Fitting an antibody to a helix, a loop and a strand of a UPF0102 protein

The surface this antibody covered ran along a helix, around a loop and onto a strand, mixing hydrophobic side chains with exposed glutamates. It belonged to the bacterial UPF0102 protein HOJ77_03100, and the binder was an Fv made of VH and VL chains. All structures and binding effects here were computed, not measured.

Target sequence: MAKHNKLGKDGELIAFMVLQRDGYNILQTNWKFQKAEVDIIAQKDGFLIFIEVKTRGSKKFGNPSDSIDKKKISLYKDAVEGYLEQYPSELEVRFDVVNIIIGKDETEIEHIPNAF

Starting design: VH: QVQLTESGPGLVAPSQSLSITCTVSGFSIEDKTMHWVRQPPGKGLEWLVVIHIFDIKFYNSALKSRLSISKDNSKSQVFLKMNSLQTDDTAMYYCARLPPDSYWGQGTTLTVSS VL: DIELTQSPATLSVTPGDSVSLSCRASQSVSSFLHWYQQKSHESPRLLIKYATTLDSGIPSRFSGSGSGTDFTLSINSVETEDFGMYFCQQSNQIPLTFGGGTKLEIK

Computed backbone of the complex, before any changes:
Amino acid sequence: MAKHNKLGKDGELIAFMVLQRDGYNILQTNWKFQKAEVDIIAQKDGFLIFIEVKTRGSKKFGNPSDSIDKKKISLYKDAVEGYLEQYPSELEVRFDVVNIIIGKDETEIEHIPNAF
Amino acid sequence: QVQLTESGPGLVAPSQSLSITCTVSGFSIEDKTMHWVRQPPGKGLEWLVVIHIFDIKFYNSALKSRLSISKDNSKSQVFLKMNSLQTDDTAMYYCARLPPDSYWGQGTTLTVSS
Amino acid sequence: DIELTQSPATLSVTPGDSVSLSCRASQSVSSFLHWYQQKSHESPRLLIKYATTLDSGIPSRFSGSGSGTDFTLSINSVETEDFGMYFCQQSNQIPLTFGGGTKLEIK
């Protein structure tokens, strides 16, 4: 297992635990549809929430990007369509980012609702 | 202040088509769910259709072959079309937001009569 | 489709009485059950969302209980403005469905 795979898995686990602590109902993790993969799909307060987890192992430059590139956004649209086809729902869709910086002495966590 | 306002033709002959417009103010409809619900005179409520973000739509299957929904985000309008109208389509037609929100228009009456 | 059966169809009471209205689902809707009031010539008004949560601005004499298939709307000490129709609605499954209603009327 490569070192970067472990860092990403550690970040996703932290995001999962923080979201559960904050009252999110986790519906899916690492959900795949065609070419799309969504890190976390959750439900809270009448929203169906598609969550991108961004993890870094150092503070080399600022934080992980708050925005998602254009190709990733298109894949999220495909994921929403695929999910709702499989699990029809009237819940409003929301896209969040969870930024995690795992340092030696501390971990920084930032949850950005309606990030994209 | 949120407001939903339906407008439609009022009286239509059988076999013709219905077109109803819901005009929305107080929020952006682009990423919100919007519903159509109807109520025949003296009867209960019947859910018709929802439109989501990216124009994802779910129809009441009993009516799906005759219904279409669309929206214009720039005009803040939601449109309902229904083909092949019959007298039992006579009802009050509402556009609505459903829980966790609840906003209903005043409704517009459709009467289908020859 | 999930059928919602409301009972009784009509409930005749005197102001000050306490009442309970029933909604039974043909299969589990978990807690995705909502209650509306509709007065003559008006649009529906949400009272209770998600089985037990009072909507903003609704008097505390209204309360909801239940989960799964059996749900109750309770009105403690009915007031004259409470007379009208009451509907339940489920949002657990598309298509969304409404109950047939209970008419609350003055005795």

Numbering runs sequentially along each chain, not by an antibody scheme. Binder residues carry a VH or VL label, and unlabelled residues are the target's. At the start, VH CDR-H2 lay against the helix (Lys77 to Glu85) and reached Val93 and Phe95 on the strand. CDR-H1 and CDR-H3 met Glu92, while VL CDR-L3 covered the loop from Pro88 to Glu90. Each variant was built on the best design so far and compared with it.

Together, VH D31N and T33M in CDR-H1 were predicted to make binding much weaker. VH Asp31 had only grazed Glu92, whereas VH Thr33 rested against it and hydrogen-bonded to it through the backbone. The variant could not be placed reliably on the target. Methionine may have been too long for that spot, but the two substitutions were not tested apart.

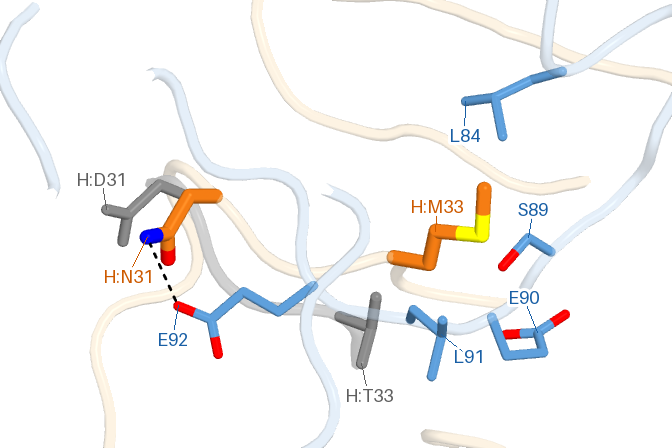
VH D31N and T33M near Glu90 and Glu92, with old side chains in gray, new ones in orange and target residues in blue. The close-ups each come from a single predicted structure, whose polar contacts are dashed; the text follows the consensus of the predictions, so the two can differ.

For VH I56T in CDR-H2, the computed guess was stronger binding. Isoleucine had touched Glu81 and Leu84 on the helix. Threonine kept only Leu84, but VH His52 now reached Leu84 too, and VH Phe54 met Glu81. A smaller, more polar side chain perhaps let its neighbours settle against the helix. The substitution was carried forward.

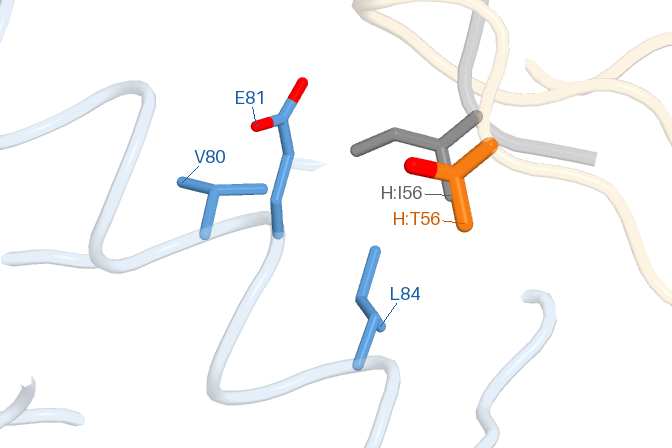
VH I56T beside Val80, Glu81 and Leu84.

Following VH T33N and P99Y, predicted binding was greatly reduced. VH Thr33 had been hydrogen-bonding to Glu92 and the backbone of Glu90, while VH Pro99 in CDR-H3 had no lasting contact. No dependable binding position emerged. Disturbing the threonine's bonds or replacing a rigid proline with a bulky ring could each have been responsible.

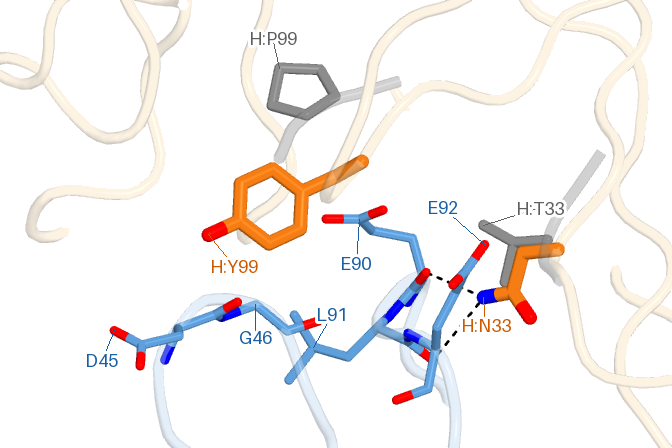
VH T33N and P99Y with Asp45, Gly46, Glu90 and Glu92.

The VH I53Q variant showed better binding in the model. Isoleucine at this CDR-H2 position had leaned on Val93, and glutamine only brushed Val93 and Phe95. Elsewhere, VH Pro100 gained contact with Phe47 and VL Tyr50 with Gly46. The local contacts did not explain the gain, though the binder may have sat more favorably overall. Glutamine was kept.

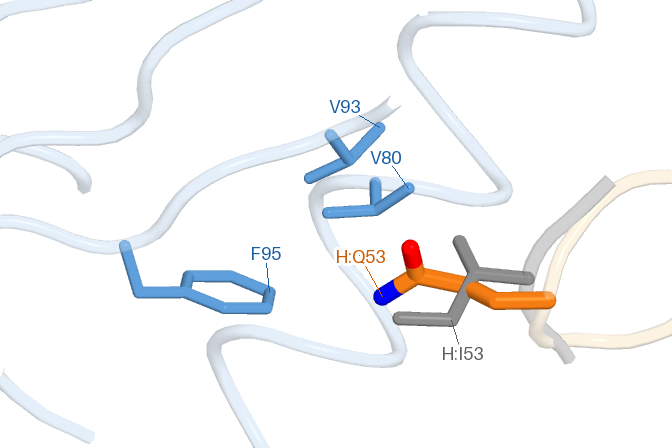
VH I53Q near Val80, Val93 and Phe95.

On the prediction for VH F58L, binding would be weaker. The CDR-H2 phenylalanine had spanned Leu84 and Pro88, while leucine touched Pro88 and Ser89 and left the helix. VH Phe54 also lost Val80 and Glu81, and VH Thr33 lost its bond to the Glu90 backbone. The broad ring probably helped seat the binder on the helix.

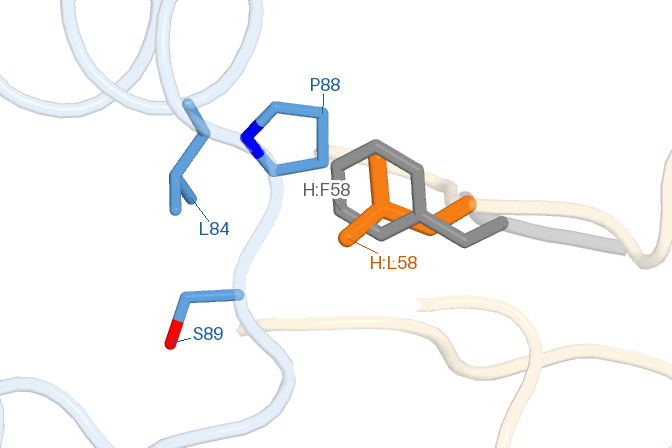
VH F58L with Leu84, Pro88 and Ser89.

The model's guess was that VL S91D weakened binding. This CDR-L3 serine had been just within reach of Glu90. Aspartate pressed against the glutamate, bringing negative charges together, and the repulsion probably outweighed a new contact between VH Val50 and Glu90.

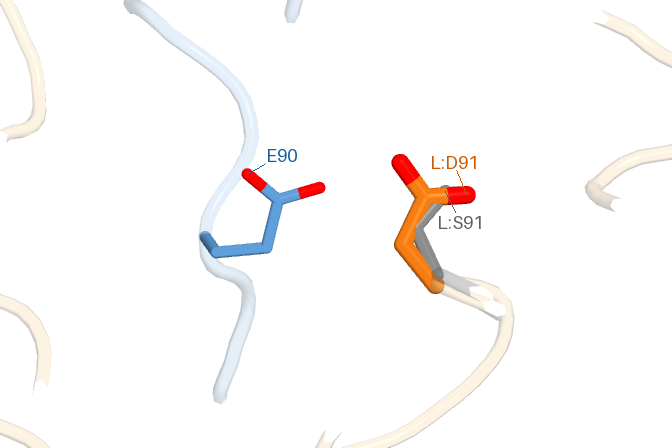
VL S91D next to Glu90.

After VL L96Y, predicted binding fell sharply. The leucine, also in CDR-L3, had rested against Glu90, and with tyrosine the model found no convincing arrangement of the complex. This position usually lies near the junction of VH and VL, where a large ring may not have fitted.

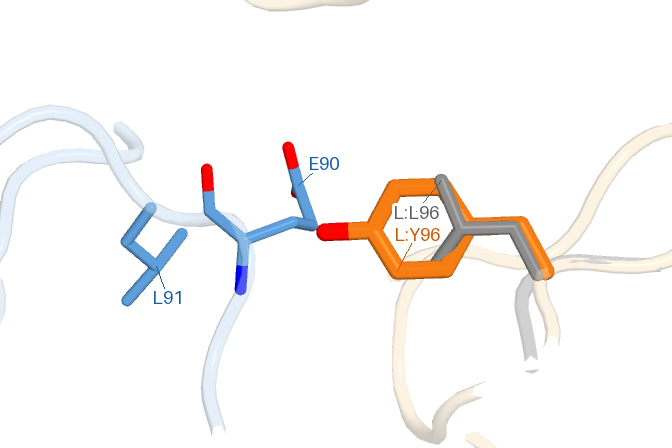
VL L96Y near Glu90 and Leu91, with the variant laid onto the earlier design's pose.

The VL S91A variant showed essentially unchanged binding in the prediction. Alanine skimmed Glu90 as serine had, and VL Phe32 picked up a contact with Gln43. The hydroxyl apparently contributed little, and another small, uncharged residue served as well. Serine stayed.

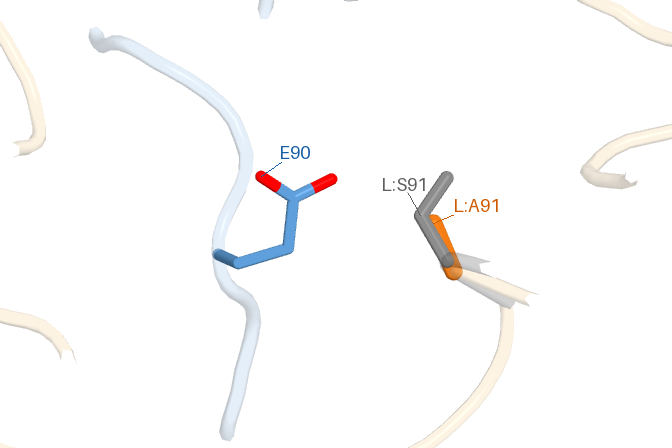
VL S91A next to Glu90.

On this prediction, VH Q53R would leave binding about the same. Arginine lay more fully against Val93 and Phe95 than glutamine had, and VH Pro100 gained Asp45 and Gly46. However, VH Thr33 lost its bond to the Glu90 backbone, VH His35 lost Glu90, and VH Phe54 lost Glu81. Gains and losses seemed to cancel, and glutamine remained.

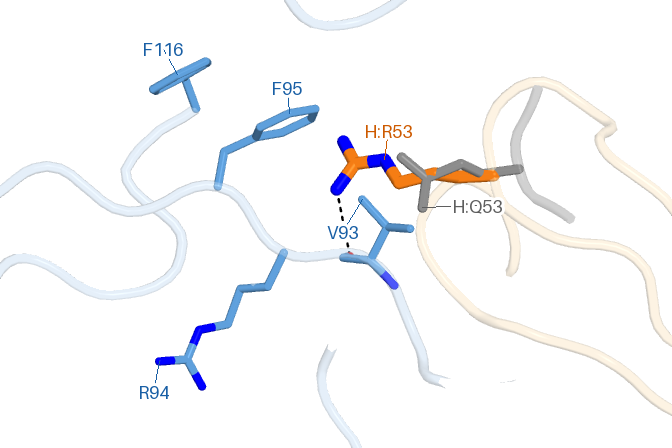
VH Q53R with Val93, Arg94 and Phe95.

The computed guess for VL F32P with I94Y was that they strengthened binding. VL Phe32 in CDR-L1 had lightly touched Gln43 and Leu91, and proline made no steady contact. In CDR-L3, VL Ile94 had covered Pro88 and Ser89, whereas tyrosine reached from Pro88 to Glu85 on the helix. Aromatic rings often sit well against proline.

The whole binder also shifted. VH Lys32 formed a salt bridge with Glu92, although the negatively charged VH Asp31 came close to it as well, and VH Thr33 gave up its backbone-mediated bonds with Glu90 and Glu92. Neither substitution could be credited alone, and both were carried forward.

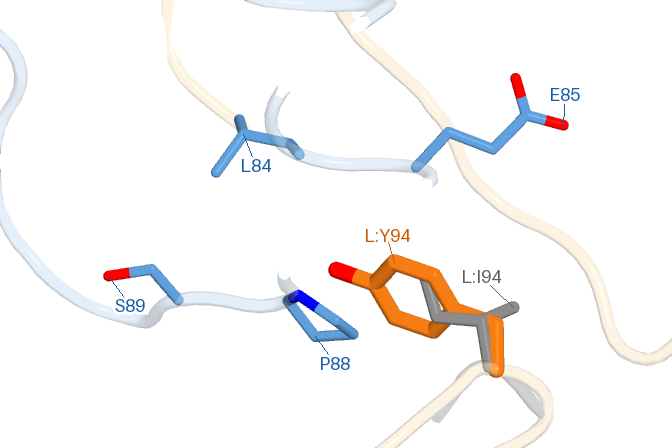
VL I94Y with Glu85, Pro88 and Ser89, the old binder laid onto the new pose.

Following VH F54K, modelled binding was greatly reduced. The CDR-H2 phenylalanine had nestled among Lys77, Val80, Val93 and Phe95, bridging helix and strand. Lysine made only glancing contact with Lys77, and a new touch between VH Pro100 and Glu90 did not compensate. A charged, flexible chain was presumably a poor match for this largely hydrophobic patch.

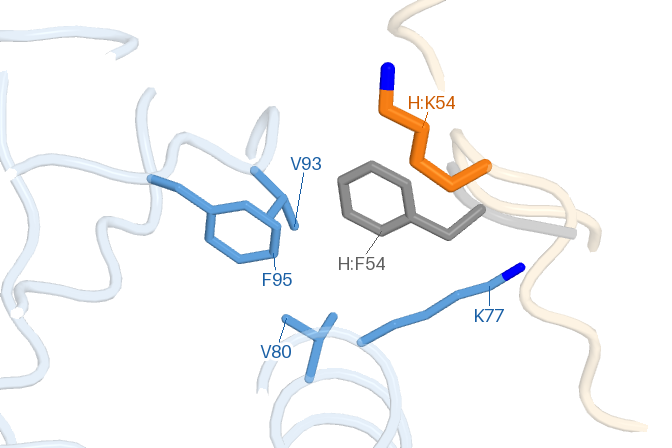
VH F54K among Lys77, Val80, Val93 and Phe95.

The variant combining VH Q53I and VL Q93D showed much poorer predicted binding. In the shifted pose, VH Gln53 lay against Glu92 and Val93 and hydrogen-bonded to the Val93 backbone, which an isoleucine side chain cannot do. Isoleucine kept only its contact with Val93, while VH Phe54 lost Val80 and Val93, and VH Phe58 lost Glu81. VL position 93 just grazed Pro88 either way. The missing bond was a plausible cause, but added negative charge near an acidic surface may also have mattered.

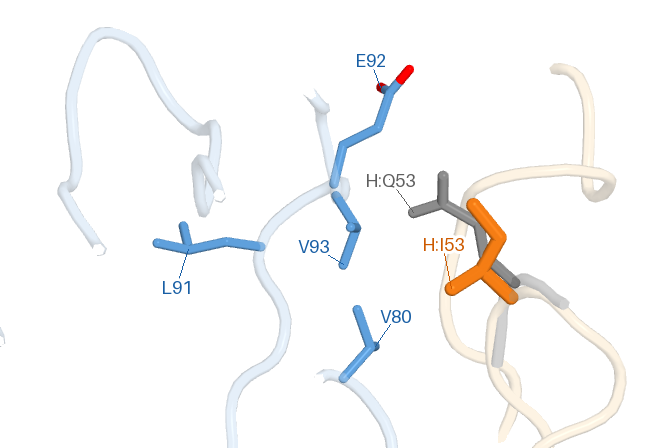
VH Q53I with Val80, Glu92 and Val93.

By prediction, VH R97M with VL Y94E would make binding far weaker. VH Arg97 in CDR-H3 had only brushed Glu90, while VL Tyr94 had covered Glu85 and Pro88. The variant had no trustworthy placement. The pair removed a positive charge and a ring and added a negative charge, all facing glutamates, so either could have hurt.

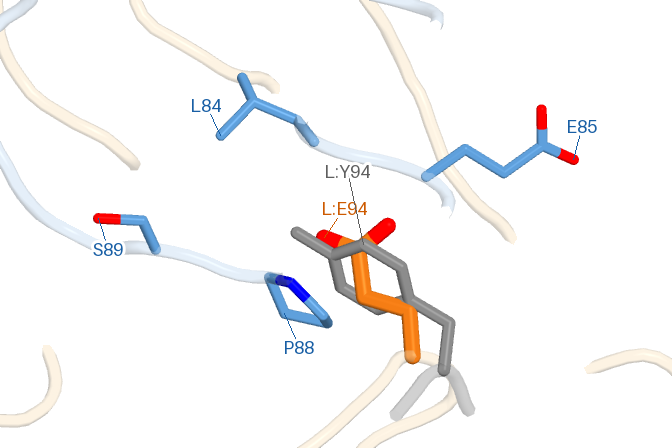
VL Y94E near Glu85 and Pro88, with the variant laid onto the earlier design's pose.

The model's guess was that VH F58N with VL Y94I greatly weakened binding. VH Phe58 had stretched along Glu81, Leu84 and Glu85. Asparagine instead touched Pro88 and hydrogen-bonded to the backbones of Leu84 and Ser89, while VL Ile94 returned to Pro88 and Ser89. The binder shifted, restoring the VH Thr33 backbone bond to Glu92 but breaking the VH Lys32 salt bridge. The new hydrogen bonds apparently could not make up for taking both rings off the helix.

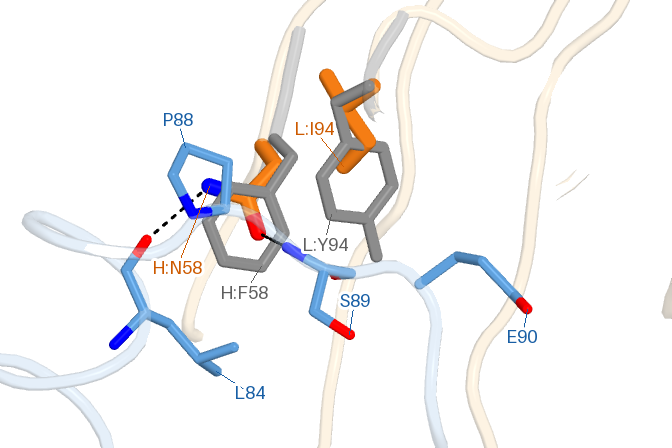
VH F58N and VL Y94I with Leu84, Pro88 and Ser89, the old binder laid onto the new pose.

With VL S91Q, predicted binding was reduced. Serine now only skimmed Pro88, and glutamine added a faint touch on Glu90. These contacts did not explain the loss, but the aspartate and alanine results also fitted a preference for a very small residue here.

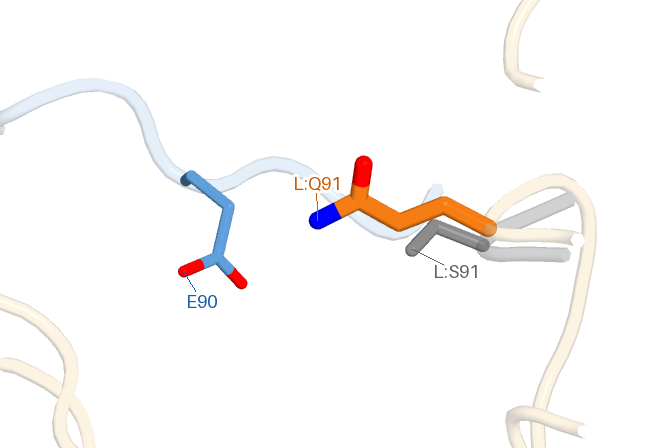
VL S91Q next to Glu90.

The VH F54L variant showed poorer binding in the model. Leucine held Lys77 and Phe95 but missed Val80 and Val93, and VH Gln53 lost Glu92, although VH Pro100 gained Glu90. The penalty was milder than with lysine, suggesting that hydrophobicity helped but the full ring was needed to fill the patch.

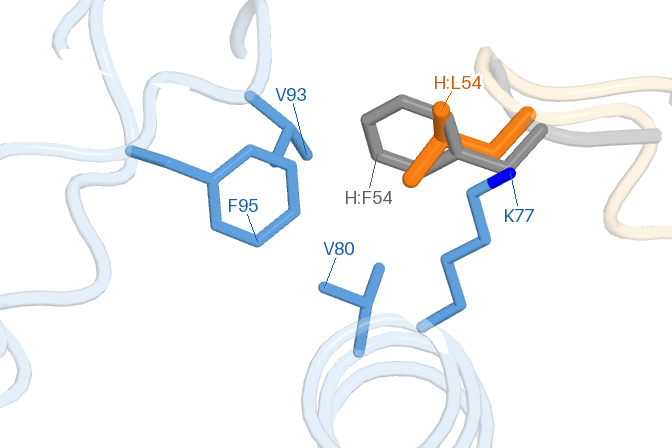
VH F54L among Lys77, Val80, Val93 and Phe95.

On this prediction, VH L98F would make little difference to binding. In CDR-H3, phenylalanine lay against Glu90, which leucine had scarcely reached, but VH Phe58 lost Glu81. The extra contact brought no evident benefit, and leucine was retained.

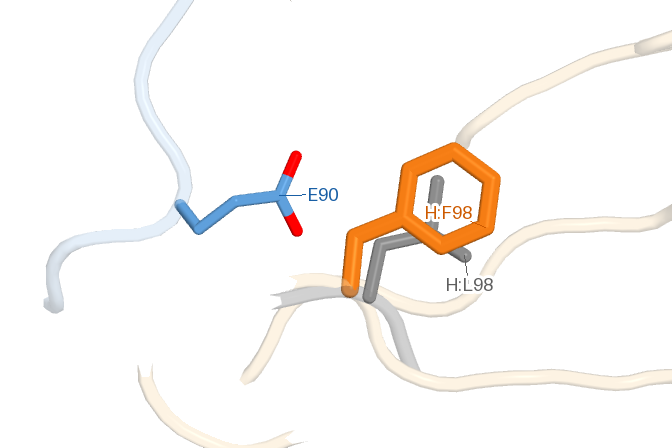
VH L98F next to Glu90.

The best design overall carried VH I53Q and I56T with VL F32P and I94Y. It was predicted to bind far better than the start, with a confidently modelled interface.

Final design: VH: QVQLTESGPGLVAPSQSLSITCTVSGFSIEDKTMHWVRQPPGKGLEWLVVIHQFDTKFYNSALKSRLSISKDNSKSQVFLKMNSLQTDDTAMYYCARLPPDSYWGQGTTLTVSS VL: DIELTQSPATLSVTPGDSVSLSCRASQSVSSPLHWYQQKSHESPRLLIKYATTLDSGIPSRFSGSGSGTDFTLSINSVETEDFGMYFCQQSNQYPLTFGGGTKLEIK

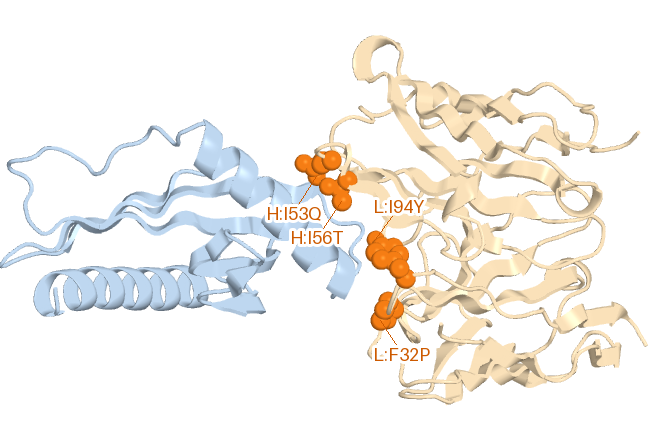
The final complex, with the target in pale blue, the binder in pale orange and side chains that differ from the start as orange spheres.

For this target, the predictions favored aromatic rings on the hydrophobic surfaces. The clearest cases were VH Phe54, between Val80, Val93 and Phe95, and VH Phe58, along Leu84. VL Tyr94 covered Glu85 and Pro88, though it was never tested alone. Nearby, they favored polar residues over isoleucine: a small threonine at VH 56 and a glutamine at VH 53 that could bond to the strand's backbone.

The glutamates were met by positive or hydrogen-bonding partners, with VH Lys32 at Glu92, and VH Thr33 and His35 at Glu90. The predictions argued against shrinking the CDR-H2 rings or putting lysine at VH 54, placing an acid or a longer side chain at VL 91, and swapping VL Leu96 for a bulky ring. Replacing VH Thr33 or Arg97 also looked risky, although that evidence came only from paired substitutions.